Our starting design is a minibinder of 81 residues, folded into three helices and set against a protease from Caudoviricetes. Every structure and binding effect described here is a prediction, and nothing has been measured.

The target's sequence: MTTMPEHDPYEREDHTTQAKAEVEKAFRYKIADLKWLMQQKRGRRVVWRLLEDAGVYRLSYAPDAPNVPMATAFAEGQRNMGLMLTALLMEHCSEDYARMIQDKADGN

The starting binder's sequence: GLDDILRKYRELLAKFKEAAGIPMSKKEERDLSKENLKATDALYAEVKEFLKENPDNKIARLIAASLQKIRQILRDAANAS

Backbone model:
């Protein structure tokens, strides 16, 4: 029966493990930055504008384009980028997301 | 991982945006749609593999749903008369 070494203490740190740790750290910073931005009224206004420009709050569009299939595919992707942001806001910034919506309802 | 999928997704959308503004013949439009359908299918397969290991990832599920809609758009365009 052949045994393989499970761990070599002199082996250099696994690049895959280090890359995974860096990705997880970057995500935590991204969420922290998003929370910080949403805590501020000006930040909520910026985020709202980004979502509005992505097409989250309206039909994508239907104008004649030189290449309609490509324009339609792009519009779908653009709206979906906005939906991905919305999902992060609802998961990590739910109270401030609700405040953003209320601010717009109140005309702010 | 998810970051690589996101990068590929943005690159795919950039291709759609560029092409959207270029007038093409019907044949050119069908050919481009077939090409982008292949790229879309390839990315969709990567997202499906990611979701097998990460079934509750909301971002990946949104990308998968979007790619399914894009596949239908491109398939219809690729088969247009």

The binder's first and third helices flank a largely helical stretch of the target, from about Pro66 to Leu88, while its second helix reaches the Pro69 end. Much of the contact is nonpolar, involving the target's Met70, Phe74, Met81 and Met84. Among the polar links, the binder's Tyr9 hydrogen-bonds to the target's Asn80, and its Lys69 forms a salt bridge with the target's Glu76. We compare each variant with the baseline, the best design so far, and every substitution is in the binder.

We begin with isoleucine 59 to asparagine, leucine 62 to asparagine and serine 66 to alanine. In that order, the old residues touch the target's Met84 and Leu88, its Asn80, Leu83 and Met84, and its Asn80. Predicted binding is worse than the baseline's. Both asparagines keep Met84, but the contacts with Leu88 and Leu83 disappear. Polar amides probably make a poor cover for this greasy patch.

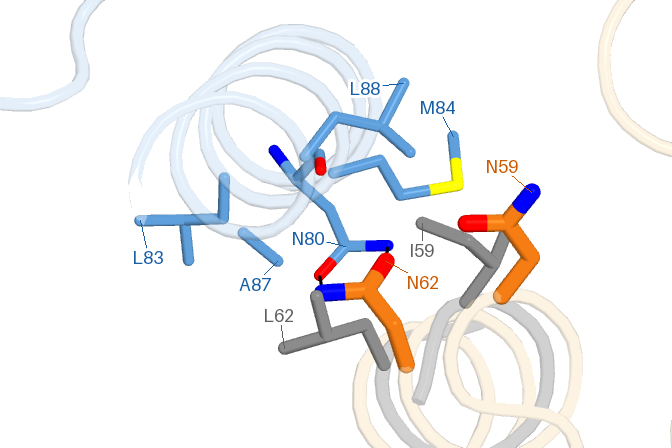
Leucine 62 and isoleucine 59 to asparagine near the target's Leu83, Met84 and Leu88, with old side chains gray, new ones orange and target residues blue. The close-ups each come from a single predicted structure, whose polar contacts are dashed; the description keeps to bonds found in a majority of the models.

Next come leucine 13 to arginine, isoleucine 59 to leucine and isoleucine 63 to lysine. Leu13 lies against the target's Phe74 and Gly77, and both isoleucines meet its Met84. Our calculations indicate that this strongly disfavors complex formation. Arg13 hydrogen-bonds to the target's Phe74 backbone and Lys63 to its Asn80, but Lys63 leaves Met84 and Leu59 misses Leu88. The new bonds may not repay the cost of bringing charges into a nonpolar interface.

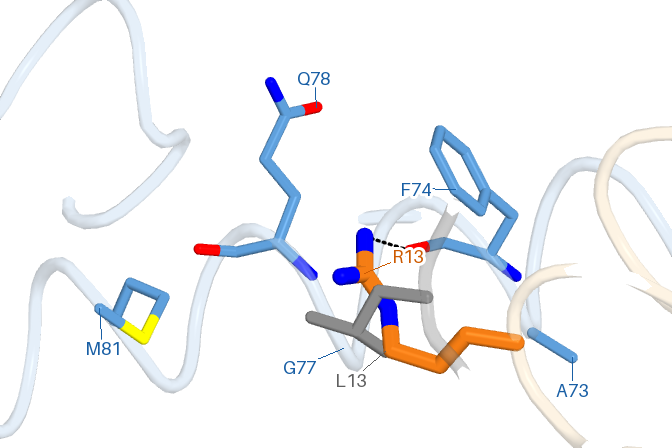
Leucine 13 to arginine, beside the target's Phe74, Gly77 and Met81.

Now take asparagine 36 to methionine and asparagine 79 to serine. The former only grazes the target's Met70, and the latter makes no lasting contact. With these in place, the binder appears to roughly match the baseline in predicted binding. Met36 settles against Met70 and Ser79 stays clear, so extra packing here seems to buy little. We keep the starting design.

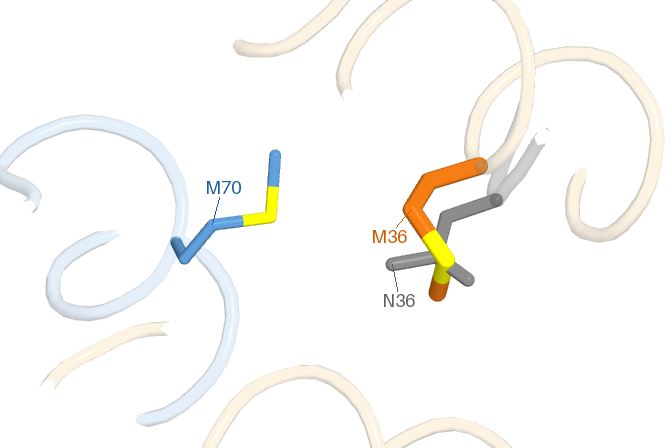
Asparagine 36 to methionine, beside the target's Met70.

Then we try tyrosine 9 to glutamate with leucine 13 to valine. Tyr9 bonds to the target's Asn80 and rests on its Met81, while Leu13 covers its Phe74 and Gly77. From what the model says, the pair likely has little effect on binding, and it is not carried forward. Glu9 loses Met81 but preserves the hydrogen bond, and Val13 retains both of leucine's partners, which may be enough.

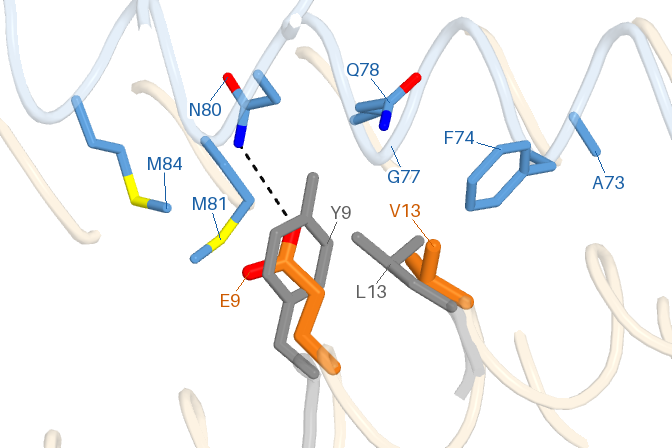
Leucine 13 to valine and tyrosine 9 to glutamate, near the target's Phe74, Gly77, Asn80 and Met81.

Another variant combines leucine 13 to phenylalanine, at that same site, with serine 33 to alanine, where the serine brushes the target's Pro69 and Met70. Binding after these substitutions is predicted to be weaker. Phe13 adds the target's Ala73, yet the binder's Arg10 and Glu29 lose their contacts. A bulky ring may nudge the helices out of place.

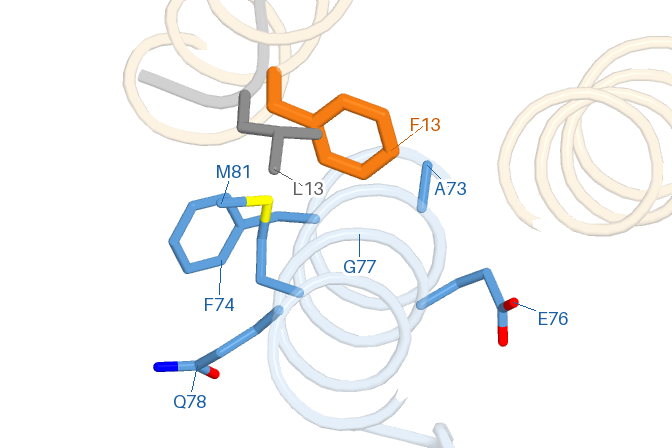
Leucine 13 to phenylalanine, near the target's Ala73, Phe74 and Gly77.

We turn to lysine 17 to leucine and glutamate 29 to tyrosine. Lys17 leans on the target's Phe74, and Glu29 on its Asn67 and Pro69. Our calculations indicate that the pair disfavors binding. Both new residues keep the old partners, and the small shifts elsewhere offer no clear explanation.

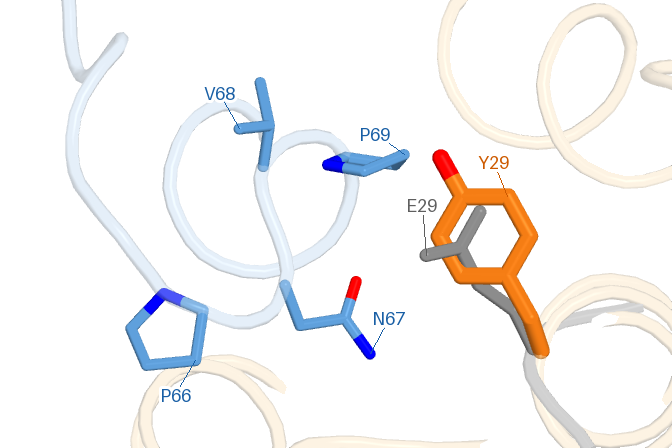
Glutamate 29 to tyrosine, near the target's Asn67 and Pro69.

Consider arginine 10 to glutamine, glutamate 29 to isoleucine and leucine 62 to asparagine. The originals touch, respectively, the target's Met81, its Asn67 and Pro69, and its Asn80, Leu83 and Met84. With these in place, the modelled binder underperforms the baseline. Asn62 gains a hydrogen bond to Asn80 but gives up Leu83, Gln10 leaves Met81, and Ile29 leaves Asn67. The lost packing plausibly outweighs the added bond.

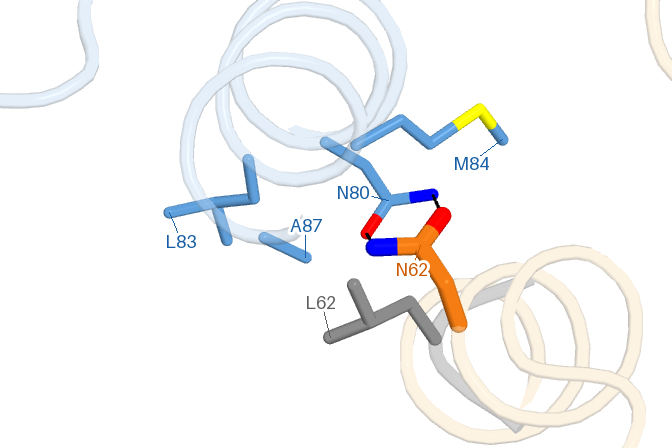
Leucine 62 to asparagine, near the target's Asn80, Leu83 and Met84.

Leucine 13 to arginine returns, now with proline 23 to tyrosine and isoleucine 70 to valine. Leu13 meets the target's Phe74 and Gly77, Pro23 in a loop meets its Pro66, and Ile70 its Ala73 and Glu76. The model says this likely diminishes binding. Arg13 and Tyr23 keep those neighbors, while the shorter Val70 loses Glu76. A long, charged side chain at position 13 is again a suspect, though it is never tested alone.

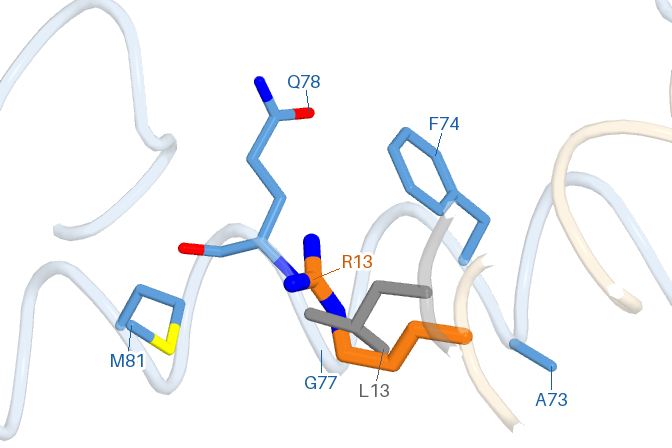
Leucine 13 to arginine, near the target's Ala73, Phe74 and Gly77.

Next are phenylalanine 16 to tyrosine and serine 66 to valine. Phe16 sits on the target's Met70, Ala73 and Phe74, and Ser66 on its Asn80. Predicted binding is better than the baseline's, so this becomes our new baseline. Tyr16 drops Met70, while Val66 reaches the target's Glu76 as well as Asn80. The binder's Tyr9 switches its hydrogen bond to the target's Gly77 backbone, and Leu13 picks up the target's Met81. Valine may fill space that serine left open, although we cannot divide the credit.

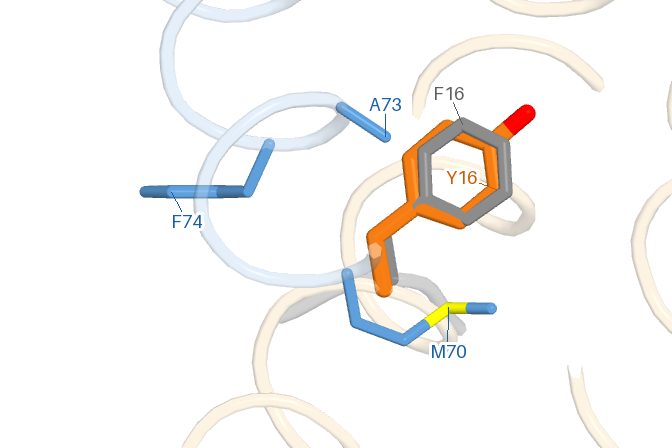
Phenylalanine 16 to tyrosine, near the target's Met70, Ala73 and Phe74.

From here we try isoleucine 59 to valine and leucine 74 to isoleucine. In this baseline, the old residues touch the target's Met84 and Met70, respectively. Our calculations indicate that the pair disfavors complex formation. Both contacts survive, though the binder's Glu29 slips off the target's Pro69. The cause is unclear, but exact side-chain shape may matter.

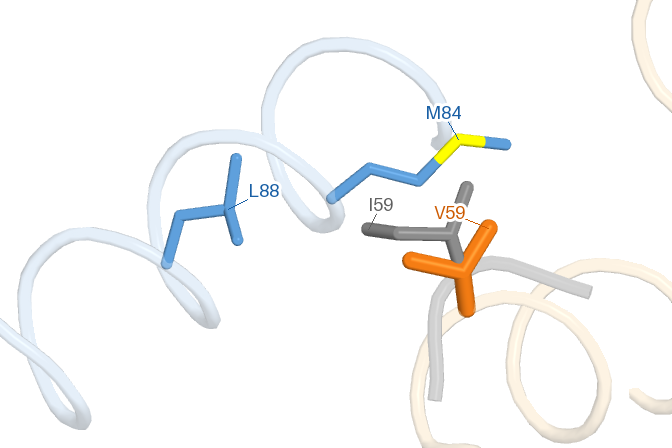
Isoleucine 59 to valine, near the target's Met84 and Leu88.

Now we combine leucine 13 to tryptophan, alanine 20 to tyrosine and leucine 74 to alanine. Leu13 touches the target's Phe74, Gly77 and Met81. Ala20 touches its Met70 and Ala71 and bonds backbone to backbone with its Asn67, and Leu74 also meets Met70. With these in place, predicted binding falls far below the baseline's. No reliable bound arrangement emerges, so we can only suspect that the large rings crowd the interface while alanine leaves a gap.

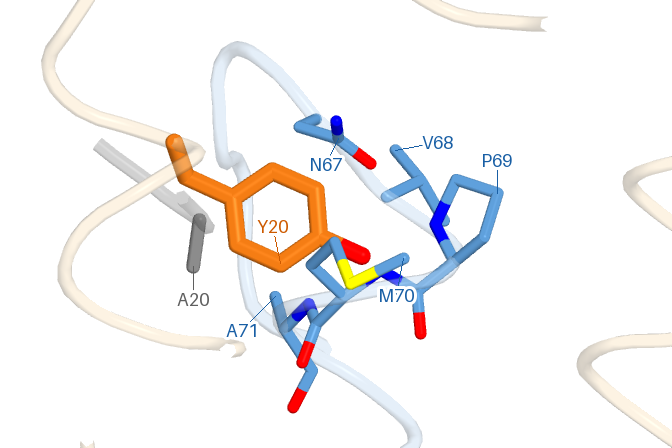
Alanine 20 to tyrosine, overlaid on the baseline pose near the target's Asn67, Met70 and Ala71.

Then come leucine 6 to tyrosine and lysine 69 to glutamate. Leu6 rests on the target's Met84, and Lys69 pairs with its Glu76. From what the model says, these likely weaken binding. Tyr6 keeps Met84, but Glu69 puts a negative charge beside Glu76. Trading attraction for repulsion is the most natural explanation.

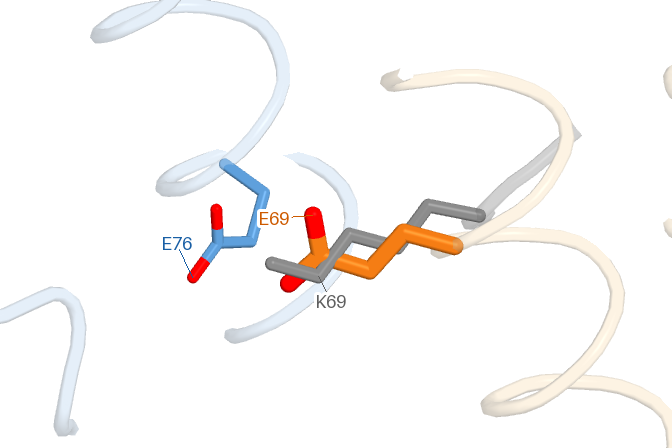
Lysine 69 to glutamate, beside the target's Glu76.

Take serine 33 to alanine with leucine 62 to aspartate. Ser33 skims the target's Pro69 and Met70, while Leu62 lies on its Leu83 and Met84 and makes a backbone hydrogen bond with its Asn80. Binding after these substitutions is predicted to be far worse. Ala33 remains marginal, and Asp62 keeps only Met84. A carboxylate is costly to strip of water, and this nonpolar patch probably offers little in return.

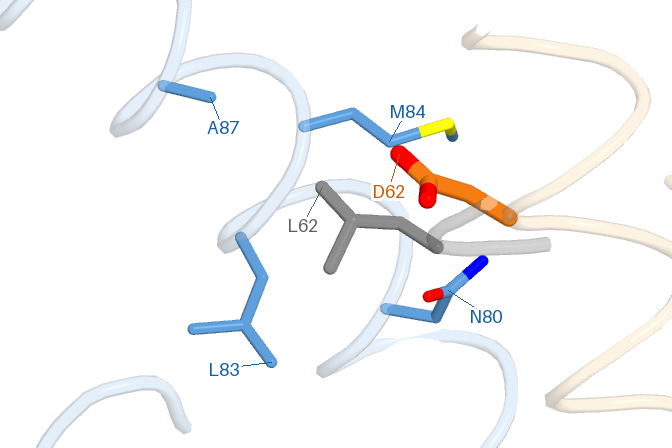
Leucine 62 to aspartate, near the target's Asn80, Leu83 and Met84.

We move to tyrosine 9 to asparagine and leucine 32 to tyrosine. Tyr9 bonds to the target's Gly77 backbone and covers Gly77 and Met81, whereas Leu32 only grazes its Asn67 and Met70. Our calculations indicate that this disfavors binding. Tyr32 gains a firmer contact with Met70, but Asn9 merely brushes the target's Met84. Unlike glutamate earlier, asparagine may be too short to hydrogen-bond across the gap.

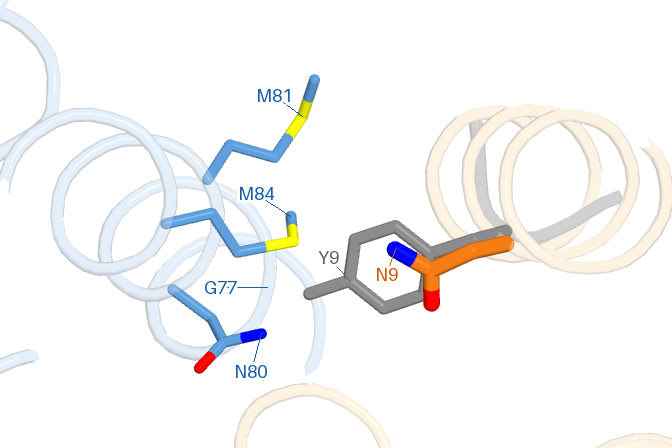
Tyrosine 9 to asparagine, near the target's Gly77, Asn80, Met81 and Met84.

Another variant brings tyrosine 16 to valine, alanine 20 to isoleucine and leucine 62 to methionine. Tyr16 touches the target's Ala73 and Phe74, Ala20 its Asn67, Met70 and Ala71, and Leu62 its Asn80, Leu83 and Met84. With these in place, the binder is predicted to outbind the baseline, and it takes over that role. Val16 regains Met70, Ile20 extends to Phe74 while keeping its backbone bond, and Met62 preserves leucine's contacts. Positions 16 and 20 are about a helical turn apart, so shrinking one may make room for enlarging the other, though no substitution is isolated.

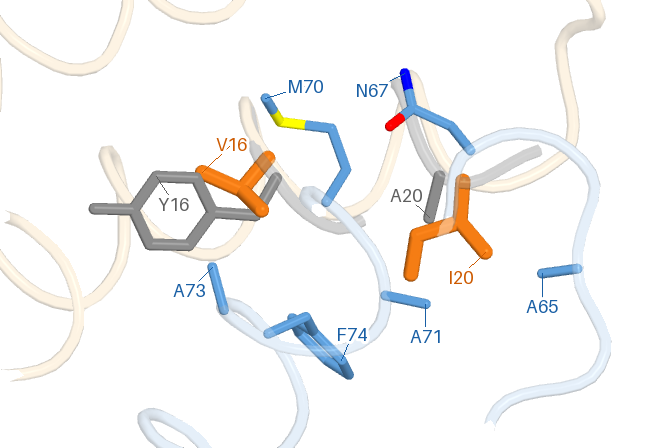
Alanine 20 to isoleucine and tyrosine 16 to valine, near the target's Met70, Ala71, Ala73 and Phe74.

On this background we test leucine 6 to phenylalanine, leucine 32 to isoleucine and isoleucine 70 to valine. Leu6 now hardly reaches the target's Met84, Leu32 sits on its Met70, and Ile70 on its Ala73. The model says these likely diminish binding sharply. It cannot place the binder with confidence, leaving us no contacts to explain the drop.

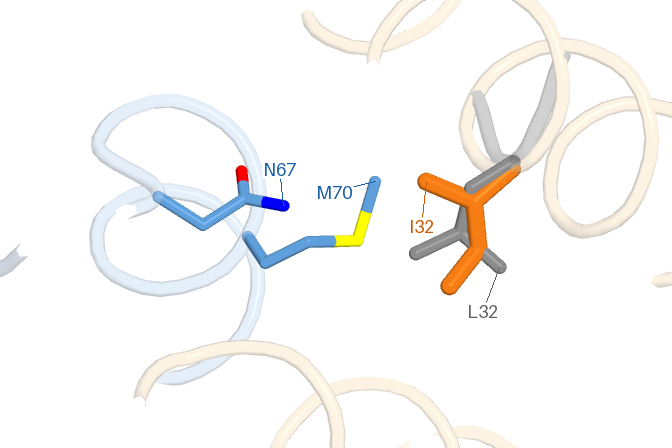
Leucine 32 to isoleucine, overlaid on the baseline pose near the target's Asn67 and Met70.

Next we try lysine 17 to phenylalanine, serine 33 to asparagine and methionine 62 to isoleucine. Lys17 meets the target's Phe74, Ser33 skims its Met70, and Met62 engages its Asn80, Leu83 and Met84. Predicted binding is far worse than the baseline's, and the pose is again uncertain. Isoleucine branches close to the backbone and might fit poorly where leucine and methionine sit well, but either companion could be responsible.

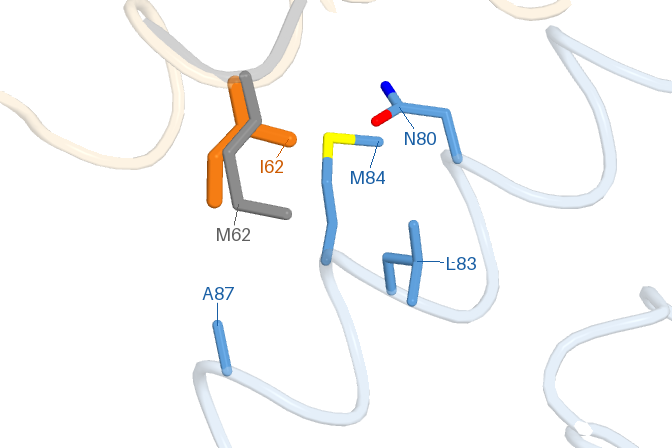
Methionine 62 to isoleucine, overlaid on the baseline pose near the target's Asn80, Leu83 and Met84.

Now pair leucine 32 to isoleucine with isoleucine 70 to leucine, at the contacts with the target's Met70 and Ala73, respectively. Our calculations indicate that this strongly disfavors complex formation, with no dependable pose to inspect. These substitutions only move a branch point, which suggests a sensitivity to shape, whether at the interface or within the binder's own fold. Both variants carrying Ile32 also alter position 70, so we cannot separate the two.

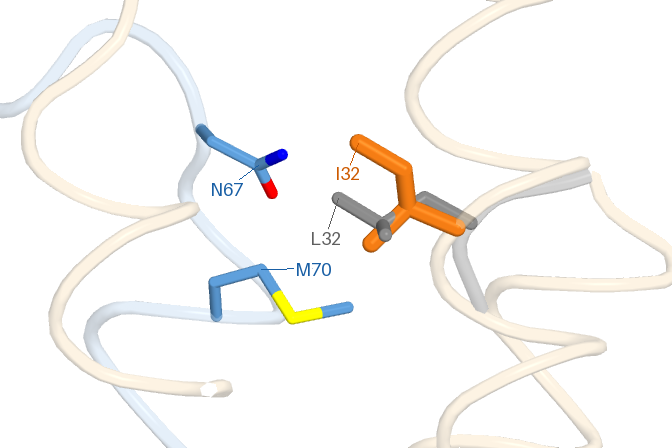
Leucine 32 to isoleucine, superposed on the baseline pose beside the target's Asn67 and Met70.

The best design overall is therefore the one carrying Val16, Ile20, Met62 and Val66. It is predicted to bind better than the starting design, with a confidently modelled interface.

Its sequence: GLDDILRKYRELLAKVKEAIGIPMSKKEERDLSKENLKATDALYAEVKEFLKENPDNKIARMIAAVLQKIRQILRDAANAS

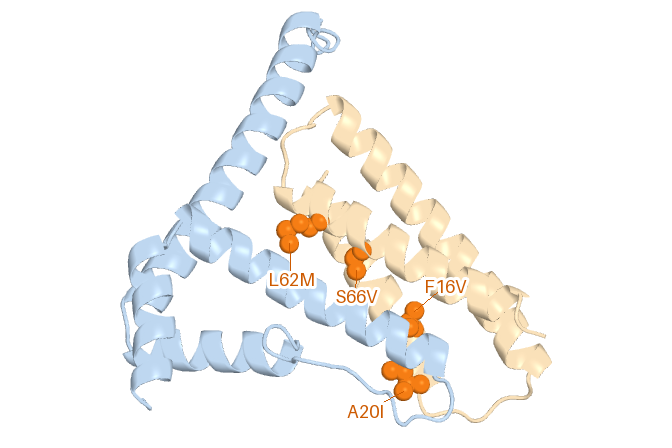
The final complex, with the target pale blue, the binder pale orange and side chains that differ from the start as orange spheres.

So what does this target want? The predictions favor closely fitted, medium-sized nonpolar side chains along its helical face, with the caution that our substitutions always come in groups. Around the target's Met70, Ala73 and Phe74, they favor the binder's Val16 and Ile20 together, supported by Leu32, Ile70 and Leu74. Opposite the target's Gly77, position 13 suits leucine or valine. On the target's Leu83, Met84 and Leu88 patch, they favor Ile59 and Ile63, with methionine or leucine at 62, and nearby Val66 spans the target's Glu76 and Asn80.

For polar contacts, the predictions favor a residue at position 9 long enough to hydrogen-bond to the target's Asn80 or Gly77, as tyrosine does, and retention of the backbone bonds from positions 20 and 62. They argue against arginine or large rings at 13, polar or charged residues at 59, 62 and 63, and a negative charge at 69 facing the target's Glu76. Even swaps among leucine, isoleucine and valine deserve care at 32, 59 and 70, where the favored design keeps its original side chains.